Scientist: The target is the sensory histidine kinase UhpB: MRRLLGRLRPRQLDDLTLEQAIRSLMREMELEGRGIVSHLEWRIDESALSENQRVTLFRVCQEGLNNIVKHADASAVTLQGWQQDERLMLVIEDDGSGLPAGSGQQGFGLTGMRERVTALGGTLTISCLHGTRVSVSLPQRYV

The starting minibinder is: MGRFELTIFPHNGYFYMAARLEDEDGNIRRPIYYFTEEEFDDFLDNPDFDNIDPIIPADLPRDLTEDELRELVREILAQ

Co-folded model of the target and the binder:
Amino acid sequence: MRRLLGRLRPRQLDDLTLEQAIRSLMREMELEGRGIVSHLEWRIDESALSENQRVTLFRVCQEGLNNIVKHADASAVTLQGWQQDERLMLVIEDDGSGLPAGSGQQGFGLTGMRERVTALGGTLTISCLHGTRVSVSLPQRYV
Amino acid sequence: MGRFELTIFPHNGYFYMAARLEDEDGNIRRPIYYFTEEEFDDFLDNPDFDNIDPIIPADLPRDLTEDELRELVREILAQ
Repeated sequence: MRRLLGRLRPRQLDDLTLEQAIRSLMREMELEGRGIVSHLEWRIDESALSENQRVTLFRVCQEGLNNIVKHADASAVTLQGWQQDERLMLVIEDDGSGLPAGSGQQGFGLTGMRERVTALGGTLTISCLHGTRVSVSLPQRYV
Repeated sequence: MGRFELTIFPHNGYFYMAARLEDEDGNIRRPIYYFTEEEFDDFLDNPDFDNIDPIIPADLPRDLTEDELRELVREILAQ
């Protein structure tokens, strides 16, 4: 079952910490080669994360970075993880053109992210002010 | 469309979306919408604020915290 559903659990998390897996993901997406300056700030104590929390945070990063590469026309991206008030916080922010607006052509590309975040009782915030900012807040239960 | 911020959370099998919508003149509306799961996935695939009716038509006077939004939703549903 796990091998047949390998895309549901990232293989990077088998051998890496979540921070290491995210850094590897950012390198694999060749952001610098695309003209995107990237920045990662990671202040989450991973010893307290459940496996579902690890997978969710990684997939949010993957989906958020994917959207930036495909659509944002950005020159910079910042990815931040931290713990605050018994919640796990993750923010992905770019300086691009933001999400496509009202054309009916394509959506936010965030359906999978919504599903993952809300399954853990979290909150998803999407801001489109001068670029795109995606924020995730997960309860730190069992941390 | 102008600038926006969407905050999305589940409650009682539905999904609530608190929006902060800024028009070109800087006027801000703060509607709250609710969706079934299918309706919300449809919205994320093709966002269109003009074709959905909010449960609060956007006259909140300030930004609310997540806890305040969740409490407001509970109060509305108790009506």

All structures and binding outcomes here are computed, and none has been measured in an experiment.

What does D41L, in the binder's first helix, do?

Colleague: It is predicted to weaken binding. D41 forms a salt bridge with target R114, and with leucine there the binder has no reliable placement. Leucine cannot pair with a positive charge, which probably explains the loss.

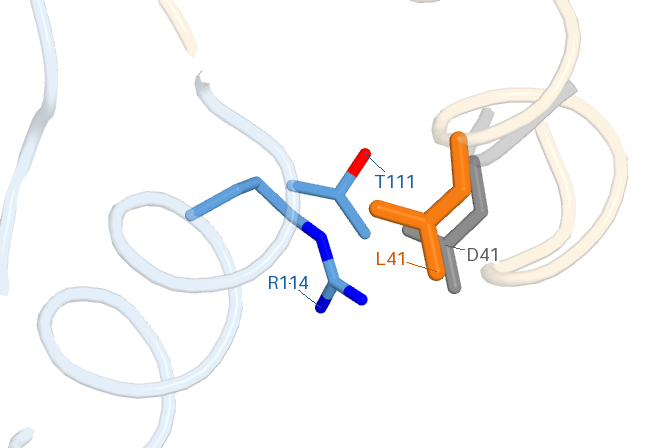
D41L is overlaid on the earlier pose near target T111 and R114, with the old side chain gray, the new one orange and target residues blue. The close-ups each come from a single predicted structure, whose polar contacts are dashed; the description keeps to bonds found in a majority of the models.

Scientist: And P47T, in a binder loop?

Colleague: Predicted affinity decreases. P47 rests against target G107 and F108, whereas the threonine candidate's position is uncertain. The proline ring may supply both a nonpolar surface and a loop shape suited to that patch.

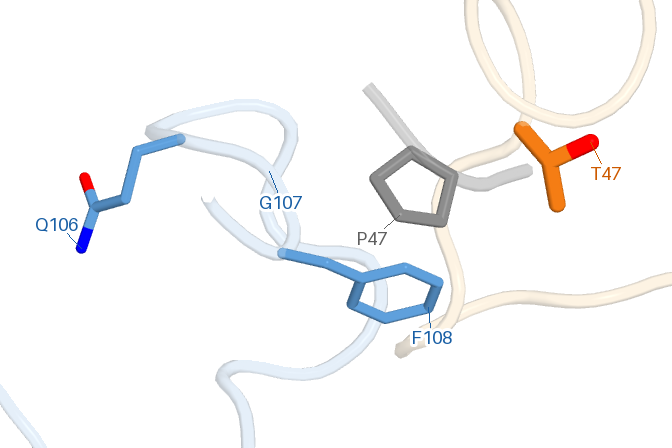
P47T is overlaid on the earlier pose beside target Q106, G107 and F108.

Scientist: How does F4L fare in the first strand?

Colleague: This candidate is a poorer predicted binder. F4 packs against target F108 and C128 and shares a backbone hydrogen bond with C128. No dependable complex emerges with leucine, so in this background the smaller side chain may offer too little packing.

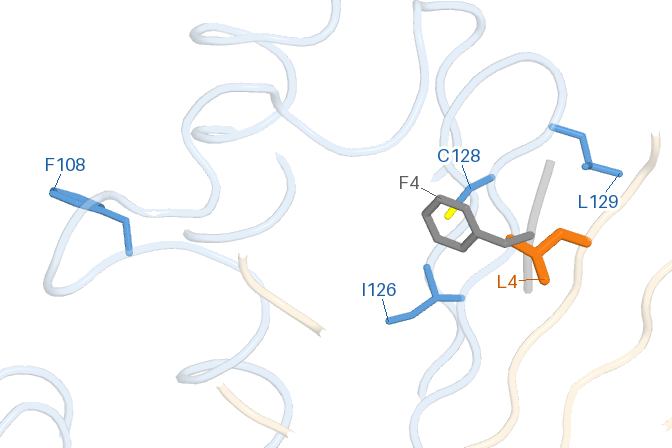
F4L is shown with target F108, I126, C128 and L129.

Scientist: What about L60F in a loop, together with R70E in the second helix?

Colleague: The pair is predicted to destabilize the complex, and leaves its geometry uncertain. L60 has no lasting target contact, while R70 hydrogen-bonds to target T123. Reversing that charge could disturb the polar contacts there, but neither edit can be blamed alone.

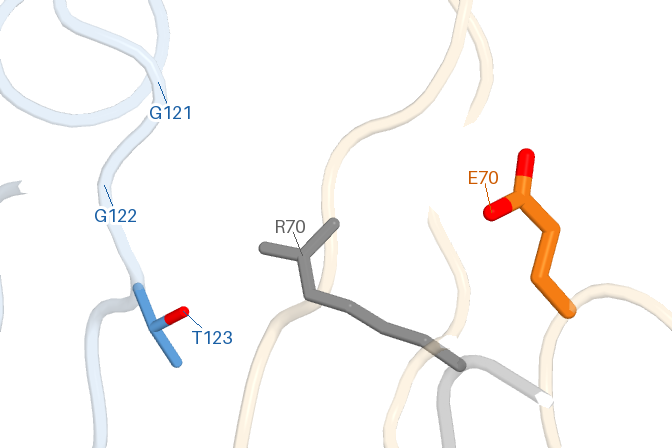
R70E is shown near target G121, G122 and T123.

Scientist: Does the loop edit D50E make a difference?

Colleague: Predicted affinity is essentially unchanged, so the start remains the running best. Neither acidic residue steadily touches the target. Elsewhere, binder M1 loses its contact with target A101, apparently at little cost.

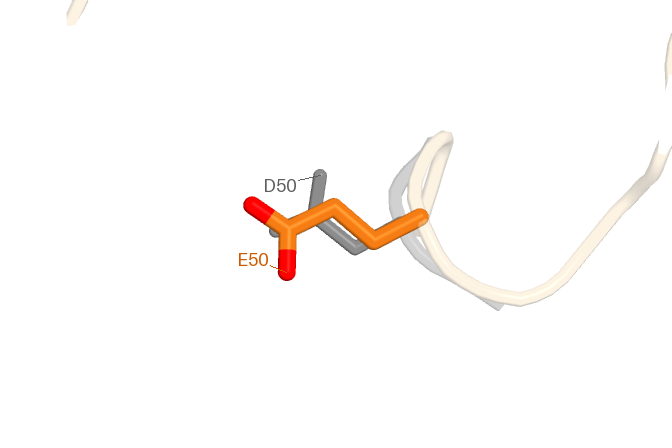
D50E is shown with no target residue close enough to draw.

Scientist: What happens with a larger ring, F4W?

Colleague: That is predicted to weaken binding. The binder can no longer be placed with confidence. Tryptophan may be too bulky for the space phenylalanine occupies against target F108 and C128.

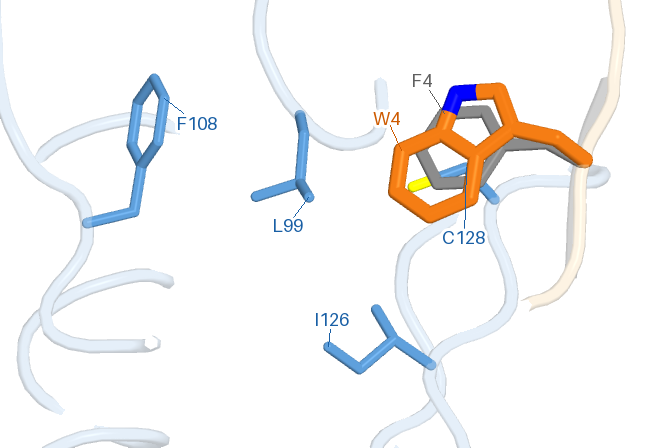
F4W appears among target L99, F108, I126 and C128.

Scientist: And F40R, in the first helix?

Colleague: Predicted affinity decreases. F40 lies against target R114, and the arginine candidate finds no convincing pose. A nonpolar side chain can cover the hydrocarbon stem of R114, whereas another positive charge would probably repel it.

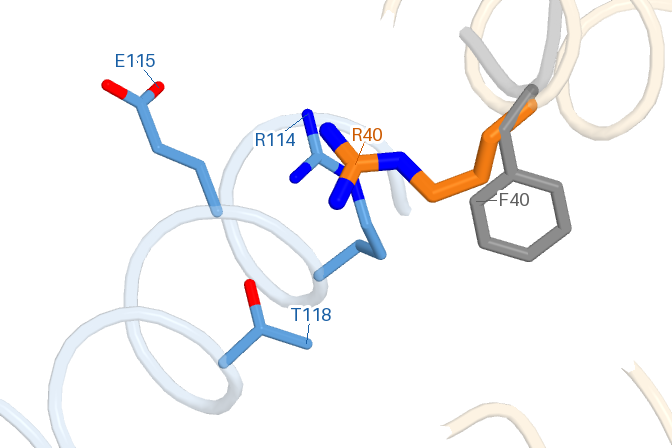
F40R is overlaid on the earlier pose by target R114, E115 and T118.

Scientist: How about I8Y, in the first strand?

Colleague: It gives a poorer predicted binder. I8 packs against target L124, and their backbones share a hydrogen bond. The tyrosine candidate's contacts are uncertain, but its large ring may crowd this pairing of strands.

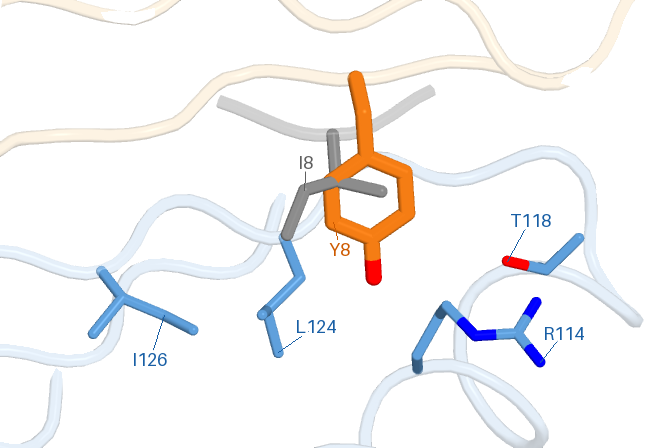
I8Y is shown with target R114, T118, L124 and I126.

Scientist: What does R3P do near the beginning of that strand?

Colleague: It is predicted to strengthen binding, and this candidate becomes the running best. Arginine and proline both contact target L129, so the contacts do not explain the gain. Proline might restrict the backbone to a shape that suits binding.

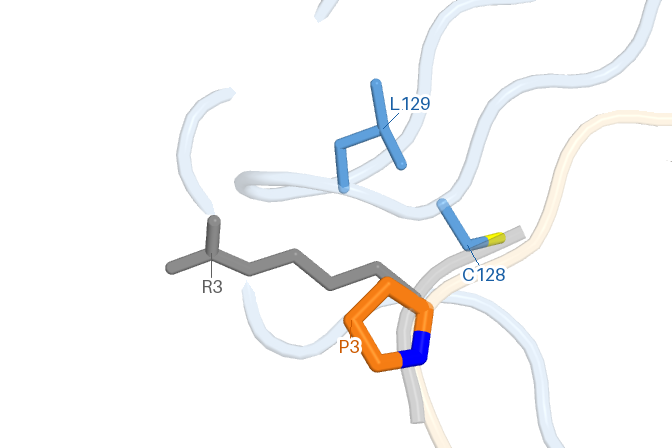
R3P appears beside target C128 and L129.

Scientist: With P3 carried forward, what about F15R in the second strand?

Colleague: Predicted affinity decreases sharply. F15 covers target R114 and T118, and with arginine no trustworthy pose remains. As at binder position 40, the likely problem is trading a nonpolar surface for a positive charge beside the target's arginine.

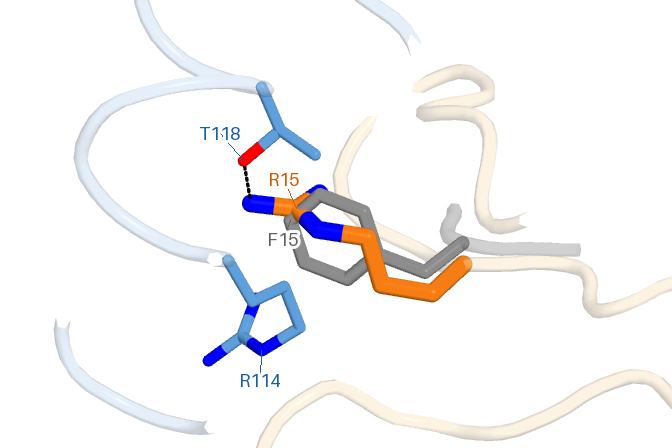
F15R is shown with target R114 and T118.

Scientist: How does D41H compare with the running best?

Colleague: It is a much poorer predicted binder. Here D41 touches target T111 as well as forming its salt bridge with R114, while the histidine candidate cannot be reliably positioned. Histidine is mostly neutral, so this and D41L both suggest that the negative charge matters.

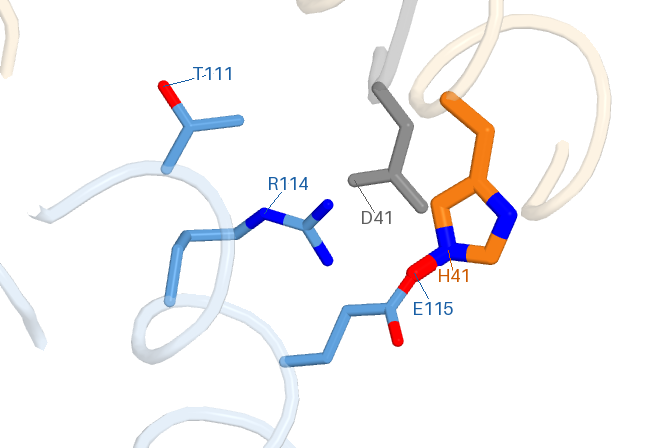
D41H appears near target T111, R114 and E115.

Scientist: What does F4L do now that P3 is its neighbour?

Colleague: It is again predicted to weaken binding. L4 keeps the backbone hydrogen bond to target C128, but packs against L129 instead of F108 and C128. Binder T7 gains contact with target T125, and binder P3 loses target L129. The new packing seems not to make up for the old here, and F4 stays.

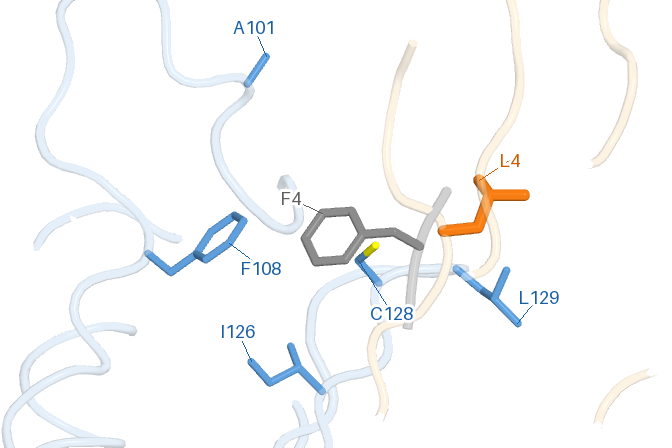
F4L is shown among target A101, F108, I126, C128 and L129.

Scientist: And F9Y in the first strand, combined with N46A in a loop?

Colleague: Together they are predicted to destabilize the complex severely. Beforehand, F9 rests on target T123 and N46 only grazes target G107; afterwards, the binding arrangement is unclear. One edit adds a hydroxyl and the other removes an amide that might support the loop, but their effects cannot be separated.

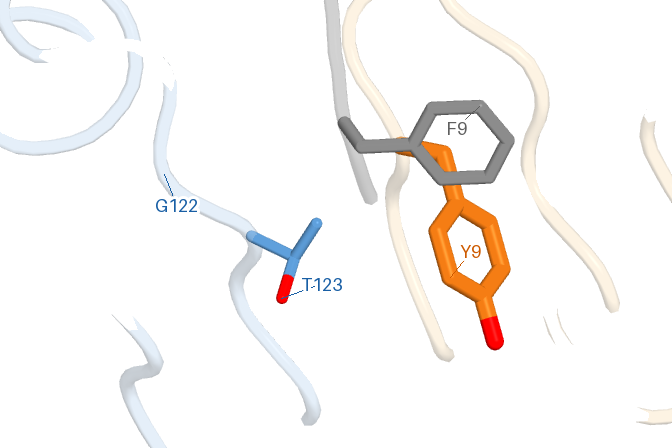
F9Y appears beside target G122 and T123.

Scientist: What follows from E5G, in the first strand?

Colleague: A large decrease in predicted affinity. E5 lies across target T125 and S127 and hydrogen-bonds to S127, while the glycine candidate has no well-defined pose. Glycine removes the side chain and adds flexibility, which probably undermines the strand as well as its contacts.

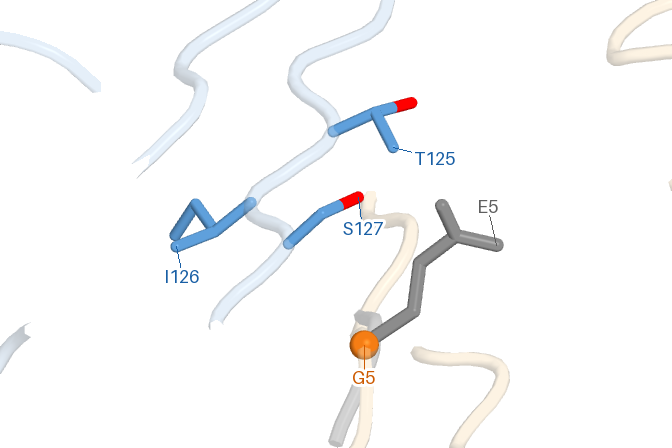
E5G is overlaid on the earlier pose along target T125, I126 and S127.

Scientist: Back in the first helix, what about F40L?

Colleague: It is predicted to strengthen binding greatly, and joins P3 in the running best. Like phenylalanine, L40 packs against target R114. Binder I8 shifts its packing from target L124 to R114, binder F15 loses contact with R114, and binder P3 leaves target L129. Leucine may keep the site nonpolar while letting its neighbours settle more comfortably, though the contacts alone do not explain so large a gain.

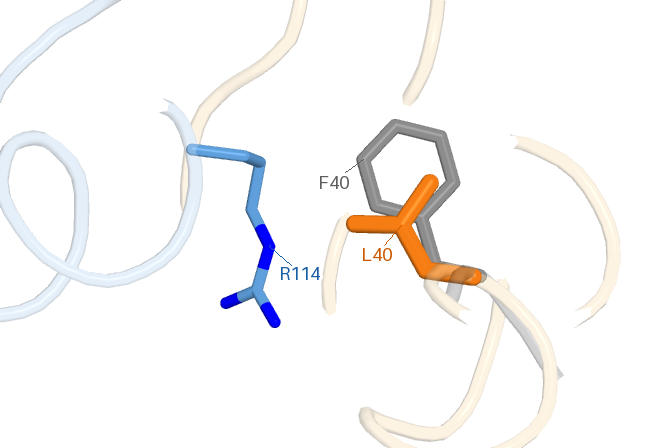
F40L is shown next to target R114.

Scientist: How does F4Y fare in that background?

Colleague: Predicted affinity stays about level, so F4 is retained. Tyrosine keeps the packing against target A101 and C128 and the backbone bond to C128. It gains a hydrogen bond to the backbone of target L99 but loses contact with F108. Binder P3 regains target L129, while binder L6 loses target F108, and binder L44 and D45 lose their backbone bonds to target F108 and G107. The gains and losses appear to cancel.

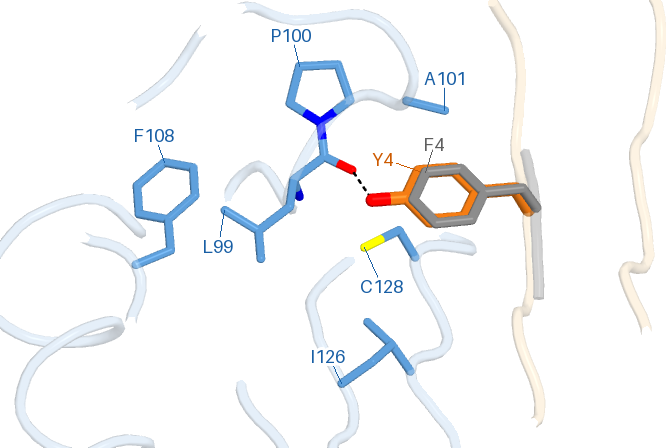
F4Y appears with target L99, A101, F108 and C128.

Scientist: What about D41P and D45N together, both in the first helix?

Colleague: That candidate is a far poorer predicted binder. D41 touches target T111 and forms a salt bridge with R114, despite the nearby negative charge of target E115; P41 merely brushes R114. D45 has a backbone bond to target G107 and a hydrogen bond to T111, while N45 hardly reaches either. Binder P47 also loses target G107, and binder E66 its bond to target S137, although binder E37 is no longer close to the like charge of E115. Proline could distort the helix besides removing a charge, but each edit's share is unknown.

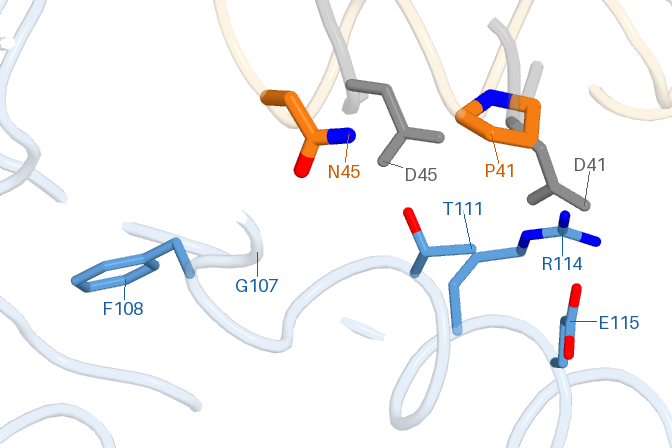
D41P and D45N are shown with target G107, F108, T111, R114 and E115.

Scientist: And A19L, in the second strand?

Colleague: It is predicted to destabilize the complex. Neither residue has a steady target contact, so the effect looks indirect. Binder P3, L6 and F15 gain contacts with target L129, I126 and R114, respectively. However, target F108 loses its packing with binder F4 and L6 and its backbone bond with binder L44. The added bulk may shift the binder's own packing and loosen its hold on F108.

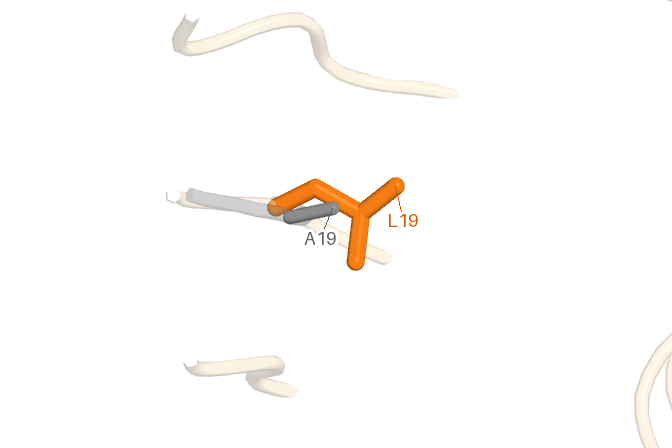
A19L is shown with no target residue near enough to draw.

Scientist: What happens when F4L is paired with P10A in the first strand?

Colleague: Predicted affinity increases, and both edits enter the running best. L4 keeps the backbone bond to target C128 and packs against L129, giving up phenylalanine's packing with A101, F108 and C128. P10 touches target T118 and G121, whereas A10 keeps only T118. Elsewhere, binder P3 now meets target F108, binder F15 regains target R114, and binder L44 reaches target L110.

F4L alone lowers predicted affinity in both earlier backgrounds, so alanine may let the strand adjust to accommodate it. But P10A never appears alone, and L40 is now present too, so the gain cannot be assigned to one edit.

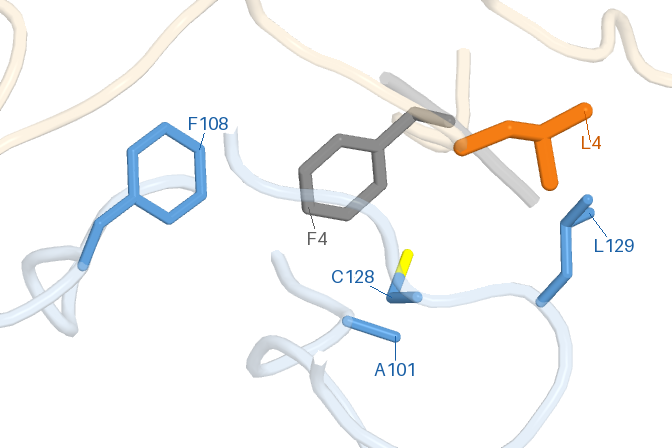
F4L is shown beside target A101, F108, C128 and L129.

Scientist: Which candidate is best overall?

Colleague: The one carrying R3P, F4L, P10A and F40L. It is a far better predicted binder than the start, with a confidently modelled interface. Its sequence is: MGPLELTIFAHNGYFYMAARLEDEDGNIRRPIYYFTEEELDDFLDNPDFDNIDPIIPADLPRDLTEDELRELVREILAQ

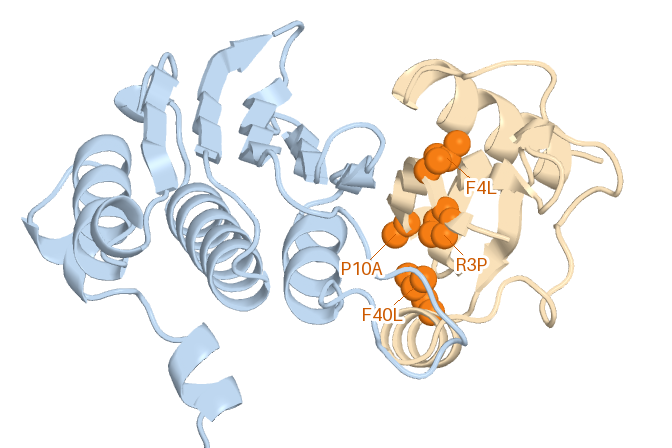
The whole final complex is shown with the target pale blue, the binder pale orange and the side chains that differ from the start as orange spheres.

Scientist: So what does this target want from a binder?

Colleague: The predictions favor a strand that pairs with the target's own, with binder positions 4, 6 and 8 making backbone hydrogen bonds to target C128, I126 and L124. Those positions carry nonpolar side chains, while binder E5 and T7 hydrogen-bond to target S127 and T125. Proline suits position 3, and leucine at 4 is favored only in the candidate that also has A10 and L40.

Around target R114, they favor nonpolar packing from binder I8, F15, L40 and L44, with salt bridges from binder E37 and D41. At position 40, leucine does much better than phenylalanine. Target F108 is covered by binder P3, L6, L44, P47 and F49, and binder D45 bonds to target G107 and T111 nearby. In the second helix, acidic E66 and D67 pair with target R87, and R70 hydrogen-bonds to target G121, G122 and T123.

The predictions argue against arginine at binder positions 15 and 40, losing the acid at 41, glycine at 5 and threonine at 47. They also disfavor the extra bulk of tryptophan at 4, tyrosine at 8 or leucine at 19, even though that last position has no steady contact with the target.